# Fitting a minibinder to a TetR/AcrR regulator

A lone tryptophan sits among leucines, threonines and charged side chains on a largely helical surface of the target, a TetR/AcrR family transcriptional regulator from Rhodobacterales. A 93-residue helical minibinder is modelled against this surface.

Target sequence: MQDDTPTRDRLVTTAATLFRRQGYHATGLAEILAEAGVPKGSLYHHFPDGKAGLAMAAADWTAAFLIRIIDDAFQPAPGYREGMAHYCNKLAKLFQLTDAANTCPISALLFDGPESDAFRGHADHVFQRLIDAVAGHAQRLGLPPDEAVAQAETLLIAVEGAWTLARARRDAAVLRSLPARLLPG

Starting binder: SIVEMLESLEKAIEELEEIEDDAEFFPFLPLLMNDIQYDYKKFVKKYGSNEEVDEKLEKALDIAFGKDPDKKEEAVDTLEEVYDIMKEIAENN

The predicted pose of the binder on its target:
């Protein structure tokens, strides 16, 4: 009997990759099953709502992954600026690891994905989880609550823009440059 | 192009190899494997499938989702072998 956890992870990460590389509407469930190497019955066991459920799960997986990166970057840092620098460096590595064409699955699905208030609301919640994670570290590292939230939102906005520019330039240094731009001195 | 794909793969393996922290390494590996499999389809269209590459990619996928710290170097070595085989095929055709 196969372990269901690796099968679910294969389905979700395969879907996330296909959705961002070729588009949500261009990707079929049969294609996802074939790429993940799993039987059709496993799909309905894990995702009775099919492709839209996979899109929700892909967004959740991406959030959990990025929160781990946020925590790994900020937990050892002596201050917010150093934590931000660690985070931007880790994102630059991710950019290199996933070929310069990599786009965040959450953003890809907002542009070409389920056209429902449910998904839009879910994506908003997922972005808020990222902001909350950064803001929590900022507060722990000494920033007042309102400033911590403002800094976290600023970082999210800057990272999204920097990723787009890094992709256009094929240059991960755009991501590495963010700390100096956002907190000069 | 296939040349750009192989260059990206080489760079990705180098970046992966430099990740010392297992907690950082294993979340990155499935993302890399899924991108390799996507790009490998283009390689197969041009050169055909290769049984050894297919087996090694499956091995690397199993390591990626098994998350066994003792298999970290095995995953990197397996991907390096994939790169070498694909590069040799591309250079000889």
């Amino acid at each position: 009997m196969q372990d269901d956890t690796p099968t679910r992870d294969r389905l979700v990460t395969t879907a996330a990759t296909l959705f961002r590389r070729q588009g949500y509407h261009a990707t079929g469930l049969a294609e996802i099953l074939a790429e993940a190497g799993v039987p059709k019955g496993s799909l309905y066991h894990h995702f009775p709502d099919g492709k839209a459920g996979l899109a929700m799960a892909a967004a959740d997986w991406t959030a959990a992954f990025l929160i781990r990166i946020i925590d790994d970057a900020f937990q050892p840092a002596p201050g917010y600026r150093e934590g931000m620098a660690h985070y931007c460096n880790k994102l630059a590595k991710l950019f290199q690891l996933t070929d310069a064409a990599n786009t965040c699955p959450i953003s890809a699905l907002l542009f070409d994905g389920p056209e429902s208030d449910a998904f839009r609301g879910h994506a908003d919640h997922v972005f808020q989880r990222l902001i909350d994670a950064v803001a929590g570290h900022a507060q722990r590292l000494g920033l007042p609550p309102d400033e911590a939230v403002a800094q976290a939102e600023t970082l999210l906005i800057a990272v999204e823009g920097a990723w787009t520019l890094a992709r256009a330039r094929r240059d991960a240094a755009v991501l590495r440059s963010l700390p100096a731009r956002l907190l000069p001195g | 192009s296939i040349v750009e794909m192989l260059e990206s793969l080489e760079k990705a393996i180098e970046e992966l190899e430099e990740i010392e922290d297992d907690a950082e390494f294993f979340p990155f590996l499935p993302l890399l494997m899924n991108d390799i499999q996507y790009d490998y389809k283009k390689f197969v269209k041009k050169y055909g499938s290769n049984e050894e590459v297919d087996e090694k990619l499956e091995k690397a996928l199993d390591i990626a989702f098994g998350k066994d710290p003792d298999k970290k170097e095995e995953a990197v070595d397996t991907l390096e072998e994939v790169y070498d085989i694909m590069k040799e095929i591309a250079e000889n055709n």

All structures and outcomes here are computed predictions, with nothing measured at the bench. Each candidate edits the baseline, the best binder so far, and is compared with it.

## The patch around target L97

What happens with E15M and E58N? Binder E15 in helix 1 rests against target Q96 and L97, while E58 in helix 3 forms a salt bridge with target R10. Predicted binding is weaker, and the baseline stays. No reliable pose emerges, though losing acids near a basic surface may contribute.

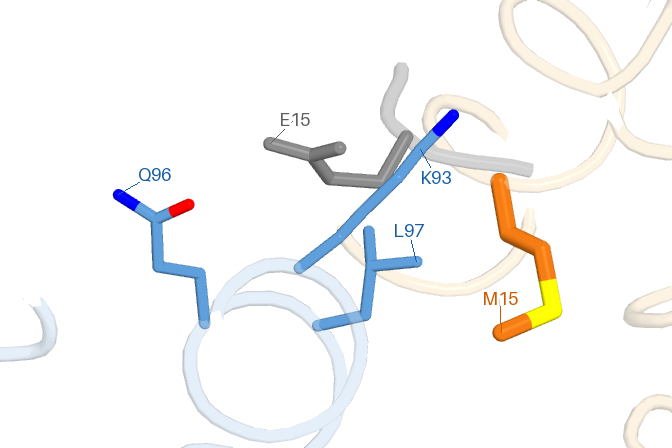
E15M beside target K93, Q96 and L97, with the old side chain gray, the new one orange and target residues blue. Throughout, dashed lines are the polar contacts of just the one model drawn; the discussion ignores those that don't recur across predictions.

How do L16P and F28W fare? Binder L16 grazes target L97, and F28 in helix 2 nestles among target F65, I69, L94 and L97. The candidate underperforms in silico and is dropped. Its placement is uncertain; proline may disrupt helix 1, or tryptophan may crowd the patch.

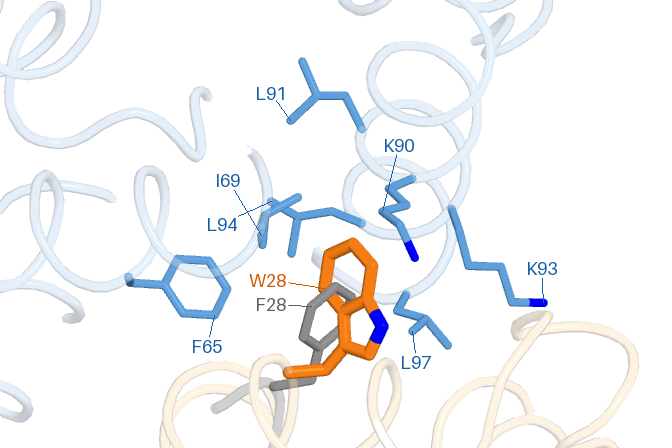
F28W among target F65, I69, L94 and L97.

## Along the target's first helix

What does N34G do? Binder N34 in helix 2 lies against target T13 and T17, hydrogen-bonding to the side chain and backbone of T13. The edit is expected to enhance affinity and joins the baseline. G34 only brushes target T17, while binder F65 gains target T13 and some packing elsewhere is lost. Removing the side chain may let the helices settle together more comfortably.

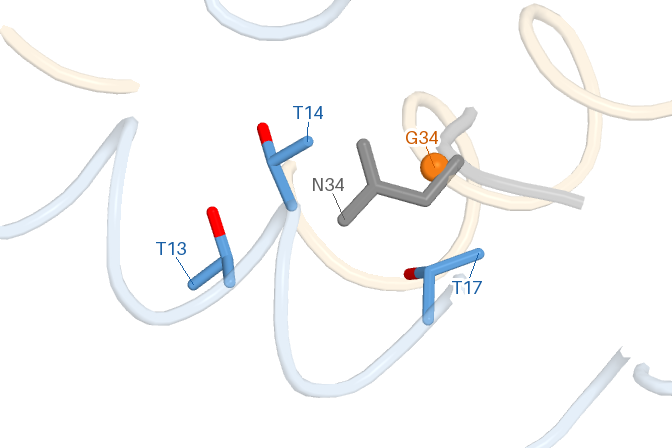
N34G facing target T13, T14 and T17.

What follows from G34I and Y38D? Binder G34 skims target T17, and Y38, a turn along, packs against target L18 and R21. Predicted binding is far weaker, so neither edit stays. No dependable pose shows why, but isoleucine may obstruct a close approach, and aspartate cannot supply a ring's packing surface.

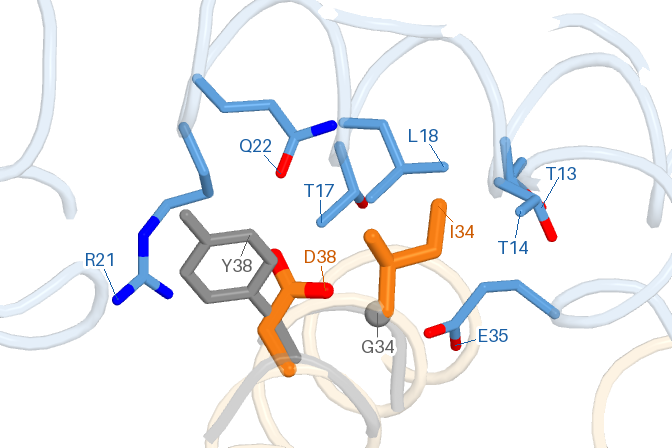
G34I and Y38D laid onto the earlier design's pose, near target T13, T17, L18 and R21.

What about L61G and F65W in helix 3? Binder L61 hardly reaches target R10, while binder F65 covers target D9, R10 and T13. The pair is predicted to be tolerated, without a gain, and the baseline stands. W65 keeps the same partners, G61 has no steady contact, and binder E58 loses its bridge to target R10. The larger ring seems to do much the same job.

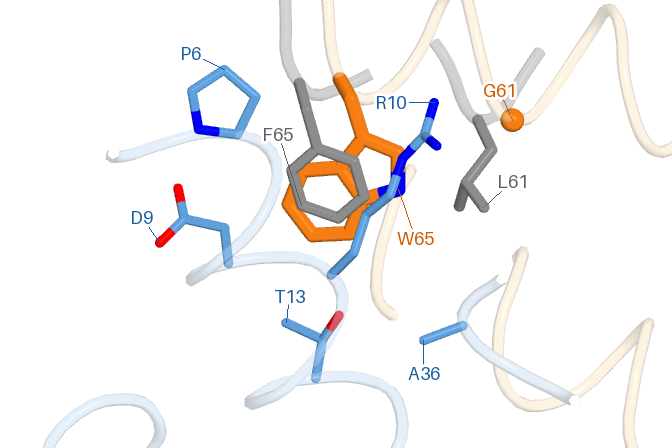
F65W and L61G near target D9, R10 and T13.

Where do S8N and Y38Q lead? Binder S8 in helix 1 lightly touches target D99, and Y38 leans on target L18 and R21. This candidate comes out behind in the prediction and is set aside. Its pose is unresolved, although loss of the aromatic ring is again a plausible cost.

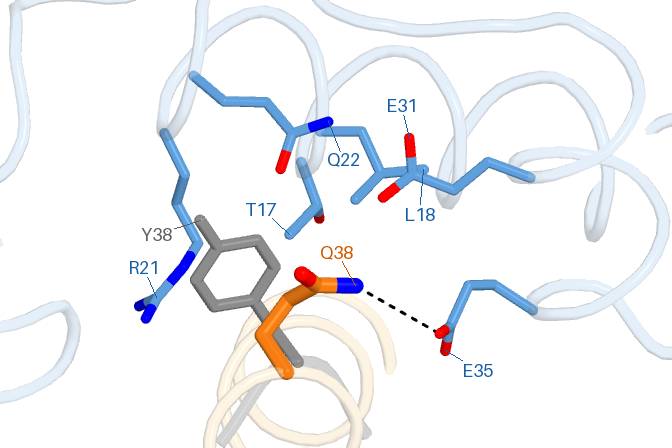
Y38Q beside target L18, R21 and Q22.

## The face of binder helix 2

How does the interface respond to P27M and F28A? Binder P27 meets target F65 and R68, and F28 meets target F65, L94 and L97. The candidate outperforms in silico and becomes the baseline. M27 adds target A64, while A28 retains only glancing contact. Binder E18 and K67 gain salt bridges to target K93 and D9, respectively, as E58 loses its own. A more regular helix or less crowding could explain the gain, but neither edit is tested alone.

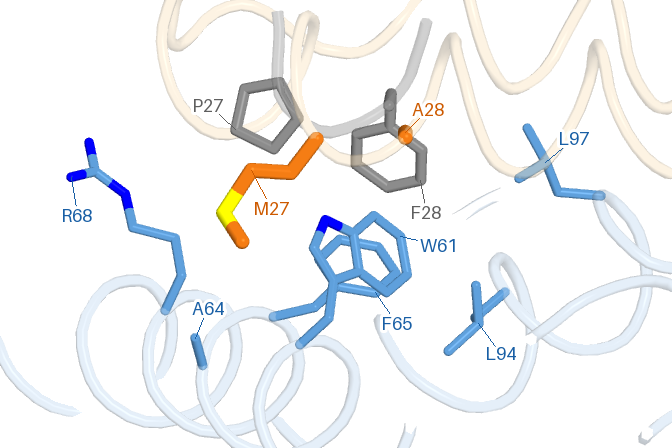
P27M and F28A against target A64, F65, R68 and L97.

What is the effect of D35Q with Y38D? Binder D35 forms salt bridges with target R20 and R21, beside the packing of Y38 on target L18 and R21. The edits are expected to reduce affinity sharply and are discarded. The complex cannot be placed reliably; an acid at 38 apparently cannot replace the original acid and ring.

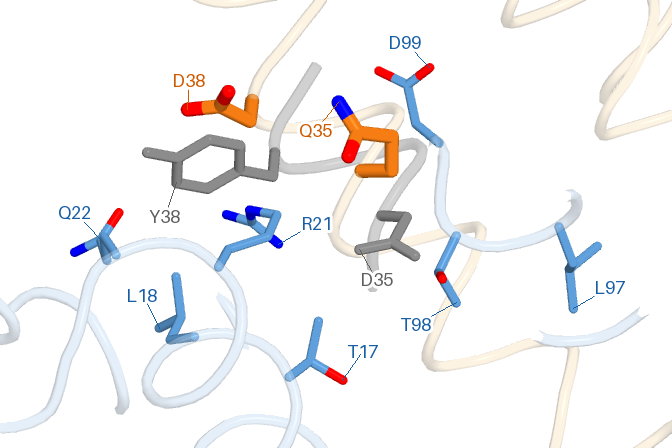
D35Q and Y38D near target T17, L18, R21 and Q22.

And if those positions take D35G and Y38F? Here the acid facing the target arginines becomes glycine, and the ring on target L18 and R21 sheds its hydroxyl. The pair is predicted to be very damaging, leaving the baseline unchanged. G35 scarcely reaches target R21, and F38 keeps R21 but loses L18. The missing salt bridges are a likely cause, though glycine's flexibility or the absent hydroxyl may contribute.

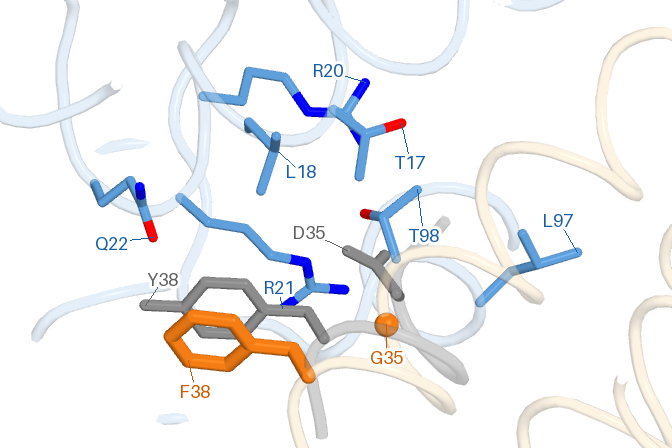
D35G and Y38F facing target L18, R20 and R21.

## The charged rim

What comes of E15M with K67M? Binder E15 lies along target K93, Q96 and L97, and loop residue K67 pairs with target D9. Predicted binding is much weaker, and both edits are dropped. M15 keeps only target L97, M67 has no steady partner, and binder E24 loses its bridge to target K90. These edge positions probably suit charged side chains better than methionine.

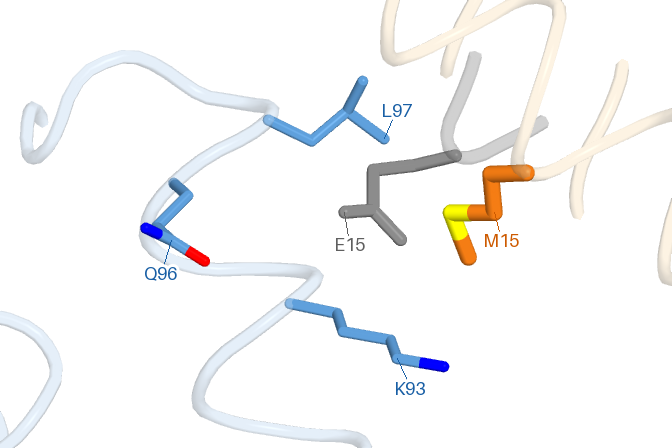
E15M alongside target K93, Q96 and L97.

Does acid length matter in E24D and D39E? In helix 2, binder E24 bridges to target K90 near the like-charged target D72, and D39 bridges to target R21. The candidate underperforms in silico and is not kept. D24 loses K90 but remains near D72; E39 retains R21 and approaches target D99. The shorter acid may fall short of its partner, while the longer one may meet repulsion.

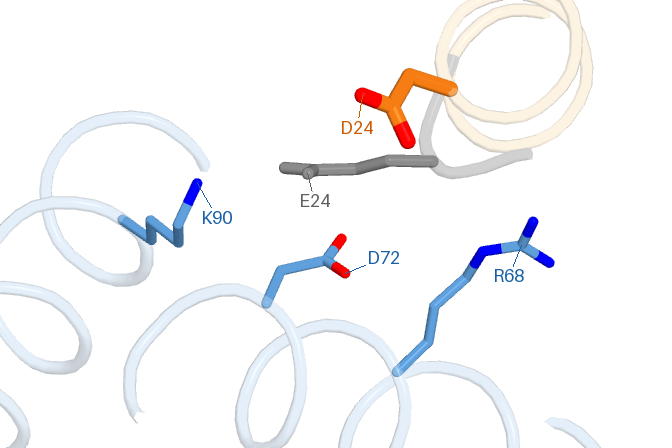
E24D among target R68, D72 and K90.

How do A23E and Q37K compare? In helix 2, binder A23 touches target R68, and Q37 just reaches target E35. The pair is predicted to be advantageous and is carried forward. E23 adds a salt bridge to target R68, K37 hydrogen-bonds to the backbone of target E35, and binder E24 gains packing on target R68 and I69. Better polar pairing at either edited site could be responsible.

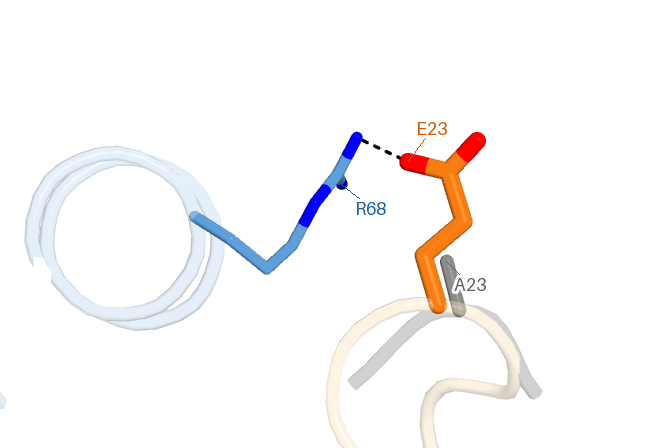
A23E next to target R68.

## From target W61 across to T13

What do D21N and L31F change? Binder loop residue D21 bridges to target R68 and touches the like-charged D72, while L31 in helix 2 sits among target W61, F65, L97 and T98. Predicted binding is about the same, so the baseline holds. N21 merely grazes R68; F31 gains target R20, L94 and P105 but loses L97. New packing may offset the lost bridge, or both edits may matter little.

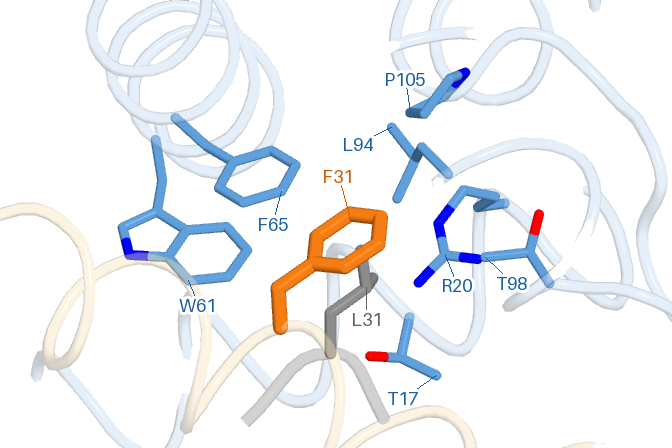
L31F surrounded by target R20, W61, F65, L94, T98 and P105.

What results from M27Y and F65Y? Binder M27 contacts target A64, F65 and R68, and binder F65 rests on target D9 and R10. The candidate comes out ahead in the prediction and replaces the baseline. Y27 trades target R68 for W61, while Y65 keeps its packing and hydrogen-bonds to target T13. Aromatic packing, the new hydrogen bond or both may account for the gain.

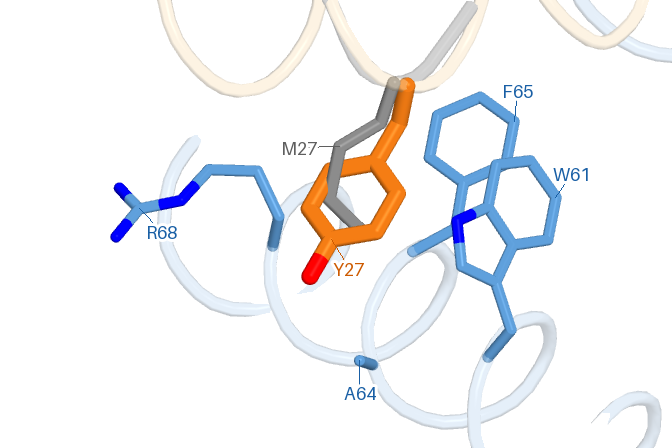
M27Y against target W61, A64, F65 and R68.

How do D35Q and Y65R play out? Binder D35 pairs with target R20 and R21, and Y65 engages target D9, R10 and T13. The edits are expected to reduce affinity greatly and are rejected. No trustworthy pose results. Glutamine gives up the charge that complements the arginines, and R65 may be repelled by target R10.

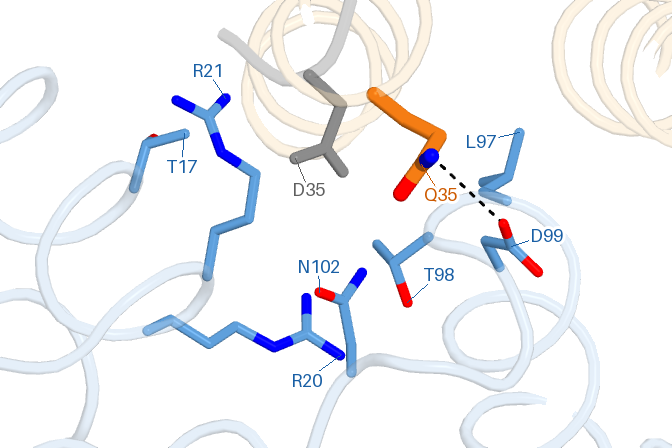
D35Q near target T17, R20 and R21.

## The whole interface

The best design carries A23E, P27Y, F28A, N34G, Q37K and F65Y, and its predicted binding is far stronger than that of the start.

Final binder: SIVEMLESLEKAIEELEEIEDDEEFFYALPLLMGDIKYDYKKFVKKYGSNEEVDEKLEKALDIAYGKDPDKKEEAVDTLEEVYDIMKEIAENN

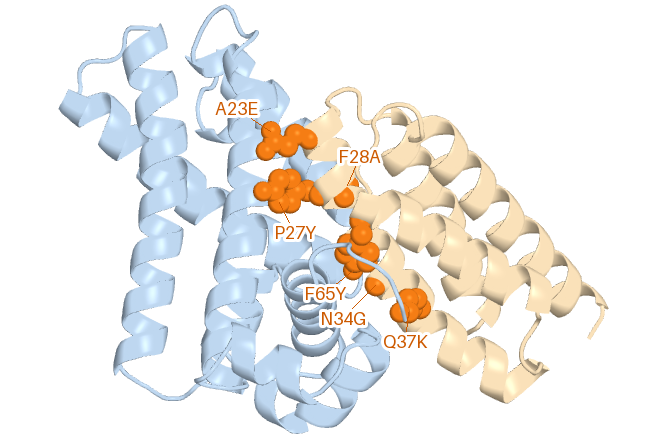
The final complex, with the target pale blue, the binder pale orange and side chains that differ from the start as orange spheres.

The predictions favor an interface centered on binder helix 2, with aspartate at 35 facing target R20 and R21, and tyrosine at 38 packing on target L18 and R21 and hydrogen-bonding to Q22. The hydrophobic patch around target W61 and F65 suits tyrosine at binder 27, alanine at 28, and leucine or phenylalanine at 31. Binder 65 suits an aromatic ring, and 34 suits glycine, the only preference tested in isolation. Around the rim, the predictions favor binder glutamates at 15, 23 and 24, and lysines at 37 and 67.

The combinations to avoid, by these predictions, are those that neutralize binder D35, strip the ring from 38 or 65, put isoleucine at 34, replace rim charges with methionine, resize the acids at 24 and 39, or pair a helix 1 proline with extra bulk at 28.